# Side-chain substitutions in a minibinder against Enterococcus PTS sugar transporter subunit IIA

Target, PTS sugar transporter subunit IIA from Enterococcus (possibly a single domain): MGSPLFGKVFSLKSVPLHPLAQGILGEGVVVLPYEGKLVAPFAGEVVSILPNQHVITLRSEKGTELLIHLGINSKKAANDLFKLNKMAGDQIYPGESLIEFDLTLLKELGIDSRSMIILLEAEGEFIWKEELNYLETFVEIEEK

Starting minibinder: MLEEKLLRFLYRVLGPYMGKFIDEKAEELLKASKESRRLIYIEIYVEISDFFYDYPDEVSEEDREKFYDFFREVMREQ

The predicted pose of the binder on its target:
């Protein structure tokens, strides 16, 4: 599975106080983005986008679901920090821009831009790298 | 039922902070298909997780652990 973000990689354990990092929804990684752009990691669909627009859930054509939580403390920010290019129910193709955000603005507002990428209820072998480019493989999904 | 127990727990612990959100999710769960129900639980977990992170002193560690235990049980049954 390719990365939806371009940036520096950390373990979910790097955010120990956030409950999403505890693995209850699944295993994952943290990415500190170099660019304010979230891309589709696979062909599939947008399952949901939370009202504050910082959380998006995607489903691949094979049924694998990925939850992306943009920024650690981004819920406190204004609702218009994240520009949506897709809506729930939309088809997605690898590399399409899904959400755009301004990293300089996030920093000015005191928002930690580290983002959690969580593999929902699936088994995978994570490929640990210091950084990931868009669509670079970061996890290999175990087939059922 | 486990869902009813979870909602009562959420009202008791988070009602002062998130009562309207919990009301909205309870109504959505009444109408939900099996697939929609799972997505509603994920949304609940994410929103409450953000609340716990943003307001670390508003809910006791004991109640946070009870929330995680309830949610693990609910998700296992989905």
């Amino acid at each position: 599975m390719g990365s939806p973000l371009f940036g520096k990689v950390f373990s979910l354990k790097s955010v120990p106080l956030h409950p999403l990092a505890q693995g209850i929804l699944g295993e994952g990684v943290v990415v500190l983005p170099y660019e304010g752009k979230l891309v589709a990691p696979f062909a599939g669909e947008v399952v949901s986008i939370l009202p504050n627009q910082h959380v998006i859930t995607l489903r691949s054509e094979k049924g694998t679901e990925l939850l992306i939580h943009l920024g650690i403390n981004s819920k406190k920010a204004a609702n218009d920090l994240f520009k949506l290019n897709k809506m729930a129910g939309d088809q997605i193709y690898p590399g399409e821009s899904l959400i755009e955000f301004d990293l300089t603005l996030l920093k000015e507002l005191g928002i930690d831009s580290r983002s959690m990428i969580i593999l929902l209820e699936a088994e995978g072998e994570f490929i640990w790298k210091e950084e990931l480019n868009y669509l670079e493989t970061f996890v290999e999904i175990e087939e059922k | 039922m486990l869902e009813e127990k979870l909602l009562r727990f959420l009202y008791r612990v988070l009602g002062p902070y998130m009562g309207k959100f919990i009301d909205e999710k309870a109504e959505e769960l009444l109408k939900a298909s099996k697939e929609s129900r799972r997505l509603i639980y994920i949304e609940i977990y994410v929103e409450i997780s953000d609340f716990f992170y943003d307001y670390p002193d508003e809910v006791s560690e004991e109640d946070r652990e009870k929330f995680y235990d309830f949610f693990r049980e609910v998700m296992r049954e989905q």

All structures and binding effects here are model predictions, and experiments might show otherwise.

## Helix 1 and the middle of helix 2

The first candidate was K25->R, in binder helix 1, where the lysine had no lasting contact with the target. The predicted change in binding was essentially none, and the starting design remained the baseline. Arginine kept the positive charge and likewise stayed clear of the target.

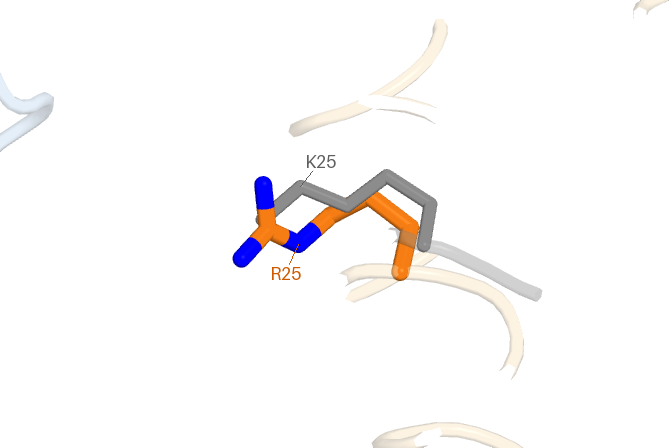
K25->R, with no target residue near enough to draw; close-ups show the old side chain in gray, the new one in orange and target residues in blue. Each close-up shows one of several predicted models, with close polar atoms joined by dashes; only those that persist from model to model count as bonds in the text.

I42->F changed a helix 2 residue that rested against target L25. Predicted binding fell far below the baseline. The phenylalanine kept L25 and also reached target L120 and E121. A rigid ring may have been too bulky here, or poorly placed beside a glutamate; the extra contacts did not amount to a better fit.

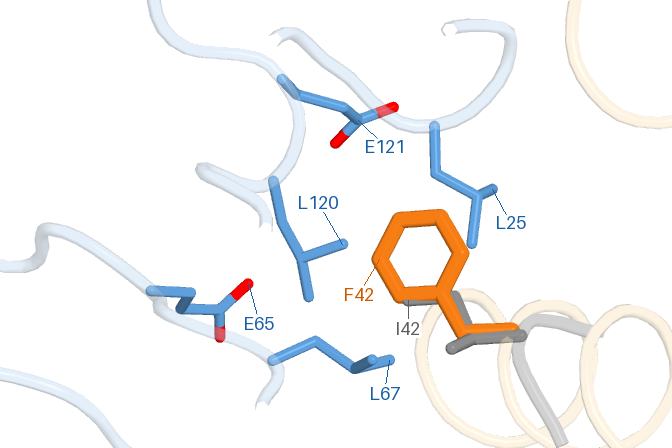
I42->F with target L25, E65, L67, L120 and E121.

D50->P replaced a helix 2 aspartate that hydrogen-bonded to target H18, H54 and H69 and lay against H69 and K75. The model flagged it as probably much looser than the baseline. Proline retained only the K75 contact, and binder V46 lost target L20, though binder Y45 and Y68 gained contacts with target P19 and Q22, respectively. Losing the histidine bonds was a likely cause, perhaps compounded by proline's tendency to distort a helix.

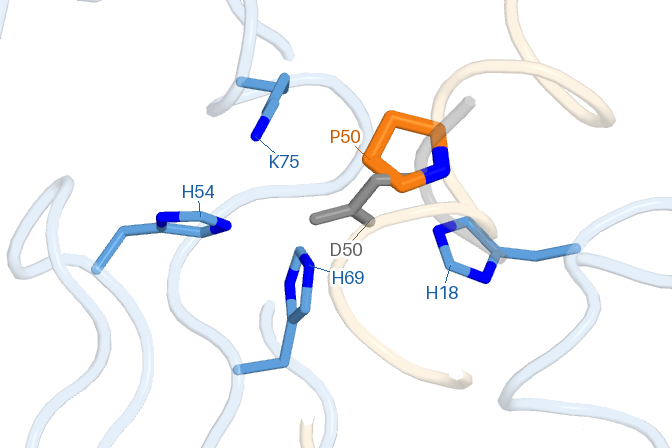
D50->P with target H18, H54, H69 and K75.

Next door, S49->M lengthened a small residue tucked against target P19 and L20. The computed verdict was sharply reduced binding. Methionine touched the same residues, and binder E43 gained a hydrogen bond to target S48, but binder E47 lost target L50 and binder Y68 lost target P19. The longer side chain probably lacked room and shifted the binder.

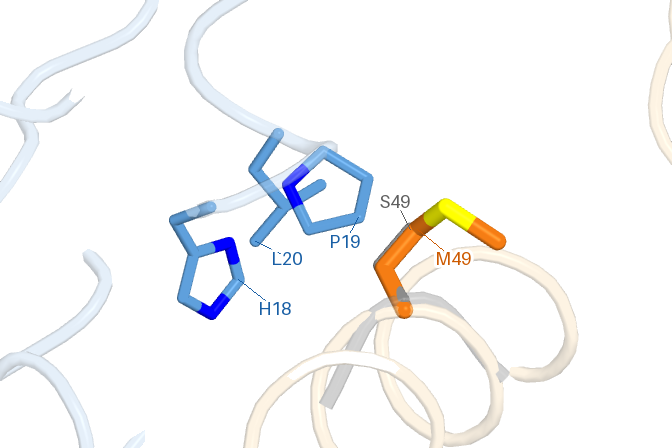
S49->M with target H18, P19 and L20.

## Charged and aromatic positions along helix 2

E35->G removed a glutamate early in helix 2 that formed a salt bridge with target R59 but also sat near the like-charged target E65. After this substitution, the target was expected to be bound about as well as by the baseline, which stayed in place. Glycine made no persistent contact. The lost attraction and the relieved repulsion may have roughly cancelled.

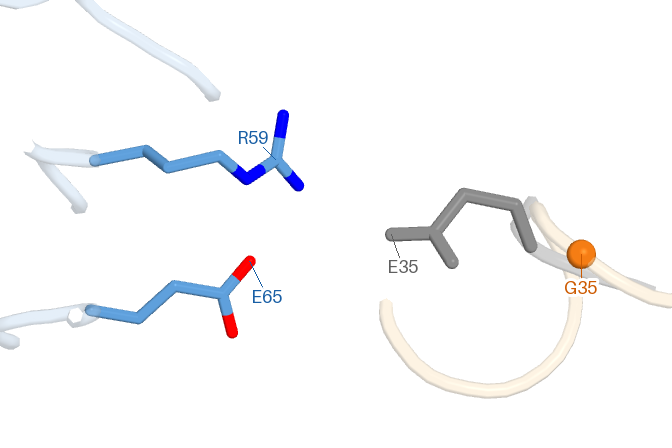
E35->G with target R59 and E65.

Y45->F took the hydroxyl off a tyrosine that hydrogen-bonded to the backbone of target P19 and leaned on L20, I24 and L25. The predicted change was an increase in binding, and this candidate became the baseline. Phenylalanine gave up the hydrogen bond and nestled against target P19, L20, I24 and L25. This nonpolar patch seemed to suit a plain ring, perhaps because the hydrogen bond had not repaid the cost of taking a hydroxyl out of water.

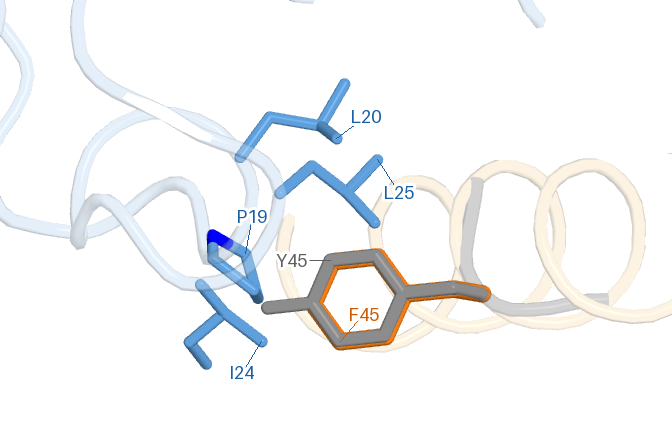
Y45->F with target P19, L20, I24 and L25.

D50->E added a methylene to the aspartate held by target H18, H54 and H69. Modelled binding went down relative to the new baseline. Glutamate still bonded to H18 and H69 and touched K75, but the bond to H54 was gone. With the charge unchanged, side-chain length was the likely problem.

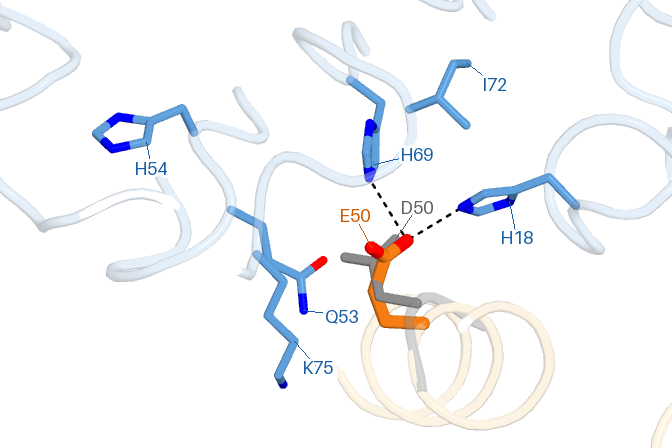
D50->E with target H18, Q53, H54, H69, I72 and K75.

S49->I put a branched side chain in place of the serine, which in this baseline touched only target P19. The prediction marked it as probably looser than the baseline. Isoleucine reached target L20 as well, while binder F45 lost P19 and L20 and binder F52 lost P19. New contacts from binder F51 to target K75, and from binder D54 to target N73 and the K75 backbone, evidently did not compensate. As with methionine, added bulk appeared to displace other binder residues.

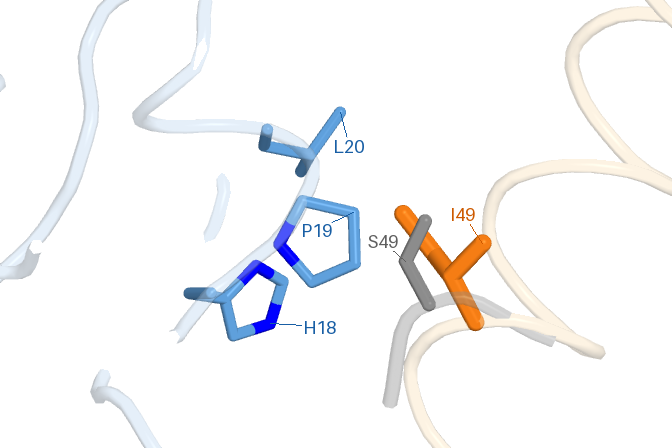
S49->I with target H18, P19 and L20.

Y53->E exchanged a ring, late in helix 2, that spread across target L17, H18, I72 and N73. The verdict from the model was greatly reduced binding. Glutamate kept only H18 and I72, and binder F71 came away from target L25. A smaller, charged side chain was probably a poor cover for this partly hydrophobic surface.

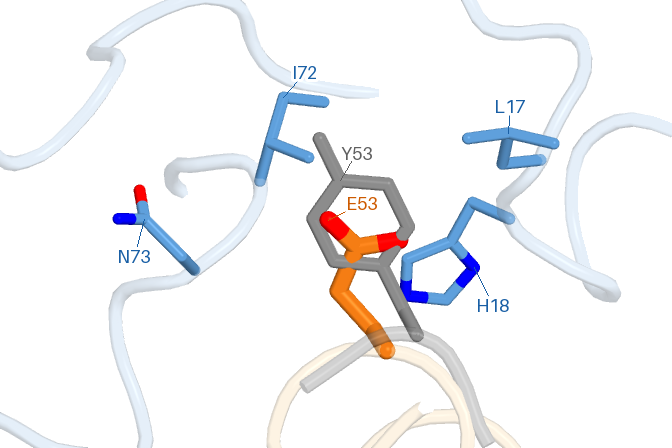
Y53->E with target L17, H18, I72 and N73.

## Helix 3, helix 1 and the patch around target I24

F71->G deleted a helix 3 ring that lay against target I24 and L25. With this substitution, the target was predicted to be bound better than by the baseline, so it was carried forward alongside Y45->F. Glycine merely grazed I24, but binder F67 settled onto target P19 and I24, and binder S49 regained target L20. Meanwhile binder I42 lost target L25, and F45 lost P19 and L20. Removing the ring may have let helix 3 seat more favorably, although the contacts alone did not establish a net gain.

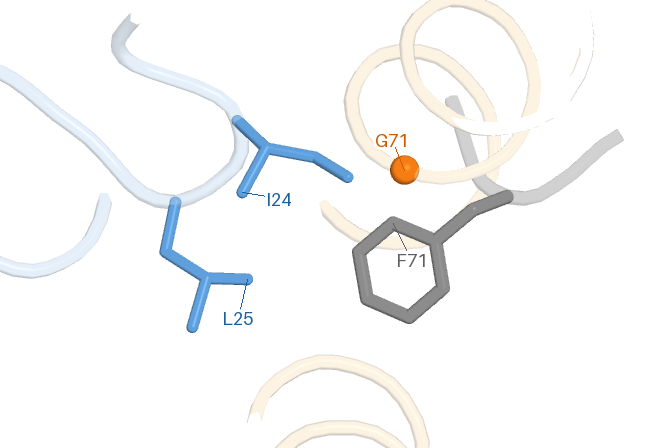
F71->G with target I24 and L25.

K25->R was tried again on this baseline, where the lysine still sat away from the target. Again no appreciable binding change was predicted, and lysine was kept. Arginine found no partner. Binder R72 lost its contact with target I24 and its hydrogen bond to the target G23 backbone, without evident cost.

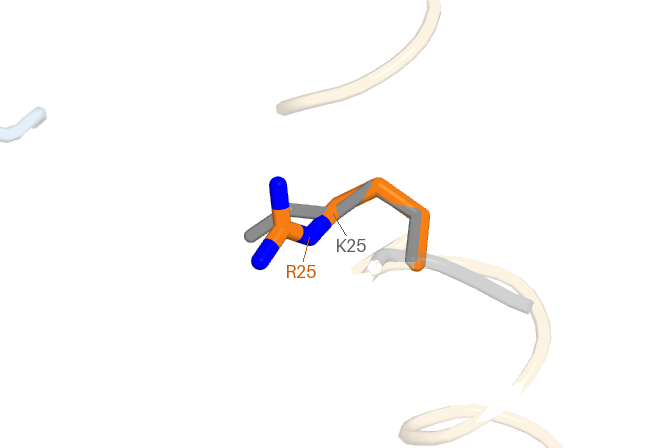
K25->R on the updated baseline, with no target residue near enough to draw.

F45->Y restored the hydroxyl to a ring that now touched only target L25. Computed binding dropped steeply against the baseline. Tyrosine contacted target I24 and L25 but did not recover its hydrogen bond to P19. Binder Y68 gained target P19 and lost G23, and binder R72 lost target I24. The result agreed with the earlier swap: a polar tip seemed unwelcome on this patch.

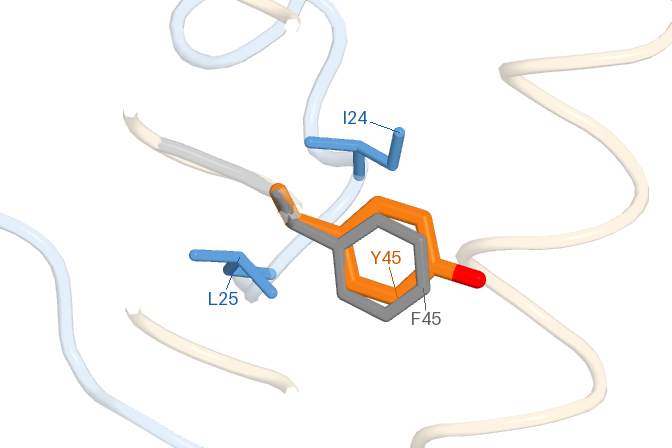
F45->Y with target I24 and L25.

## The strand edge, helix 3 and the histidine cluster

L39->Q made a polar residue of the helix 2 leucine beside V47, in a target strand. It was flagged as probably indistinguishable from the baseline in predicted binding and was not kept. Glutamine held on to V47 and added a contact and hydrogen bond with target S48, which may have offset its weaker hydrophobic character.

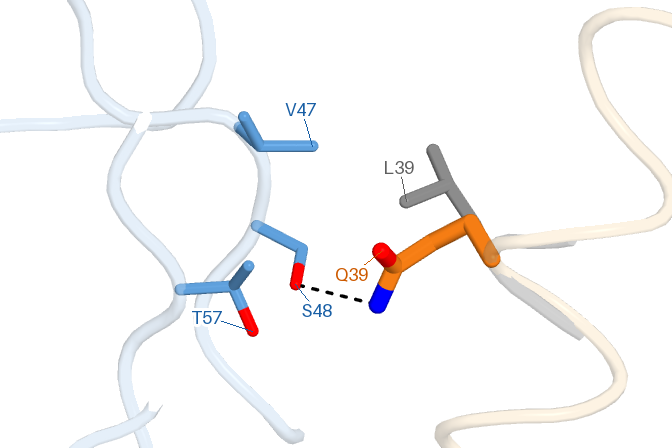
L39->Q with target V47, S48 and T57.

G71->W placed a large ring where glycine only brushed target I24. The modelled verdict was reduced binding. Tryptophan pressed against I24 and largely reversed the earlier rearrangement: binder I42 regained target L25 and F45 regained P19 and L20, while binder S49 lost L20 and F67 lost P19 and I24. Both rings tried at position 71 thus seemed to keep F67 off the target.

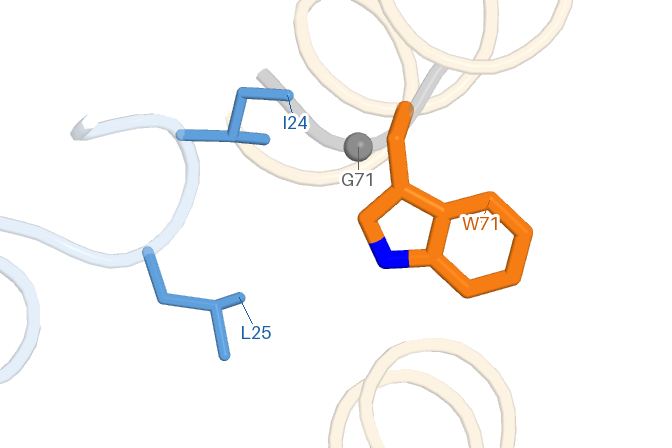
G71->W with target I24 and L25.

D50->Q offered a longer, neutral amide in place of the aspartate bonded to target H18, H54 and H69. The target was then expected to be bound less well than by the baseline. Glutamine bonded to H18, H69 and the backbone of target I72 and still touched K75, but it missed H54, and binder Y53 lost target L17. Every replacement at position 50 had forfeited the H54 bond, suggesting that aspartate's short reach matched the cluster.

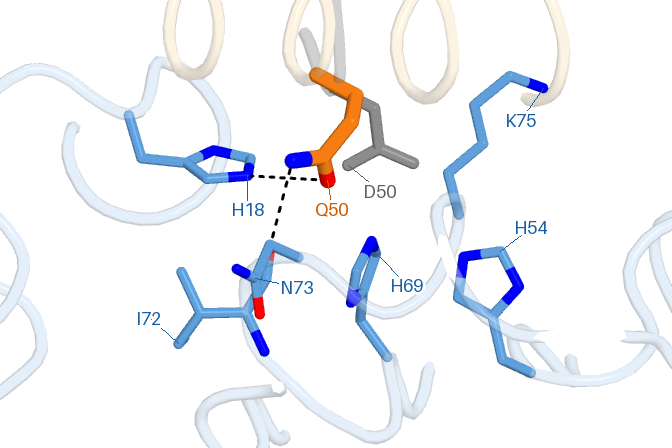
D50->Q with target H18, H54, H69, I72, N73 and K75.

K34->E reversed the charge of a helix 2 residue that had no consistent target partner. The predicted effect on binding was negligible, and the baseline stood. Glutamate also stayed off the target, which probably explained the indifference.

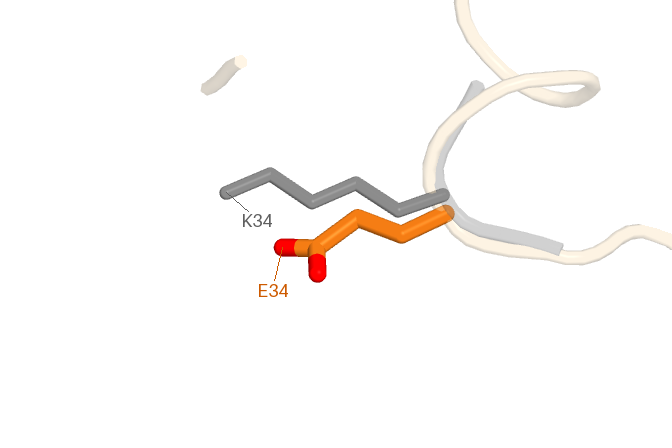
K34->E, with no target residue near enough to draw.

## What the target wants from a binder

The best design carried Y45->F + F71->G. It was predicted to bind better than the starting design, with a confidently modelled interface.

Final sequence: MLEEKLLRFLYRVLGPYMGKFIDEKAEELLKASKESRRLIYIEIFVEISDFFYDYPDEVSEEDREKFYDFGREVMREQ

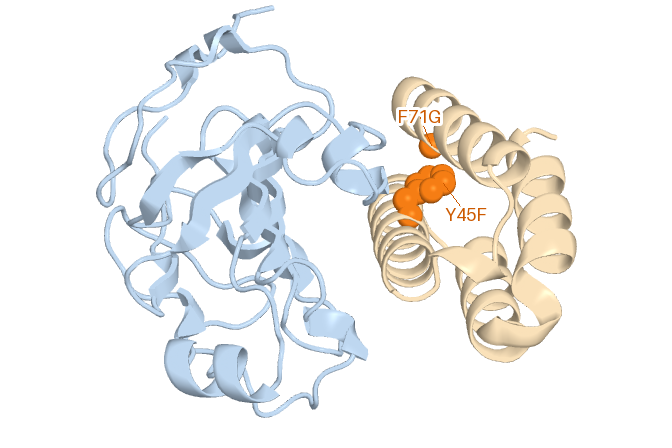
The final complex, with the target in pale blue, the binder in pale orange and side chains that differ from the start as orange spheres.

The predictions favored a helix 2 anchored by binder D50, a short acid bonded to target H18, H54 and H69, and binder Y53, a broad ring over target L17, H18, I72 and N73. At the hydrophobic patch formed by target P19, L20, I24 and L25, they favored a hydroxyl-free ring at binder 45, a small residue at 49 and glycine over an aromatic at 71. That arrangement brought binder F67 onto the patch, alongside Y68, R72 and M75. Binder V46 on target L20 and L50, and the salt bridge from binder E47 to target K75, also contributed contacts, though these supporting residues were never varied.

Binder positions 25, 34, 35 and 39 tolerated the substitutions tried. The predictions disfavored added bulk at 42, 49 and 71, a hydroxyl at 45, proline or a longer side chain at 50, and an acid in place of the ring at 53. New contacts were a poor guide when they came at the expense of neighboring ones.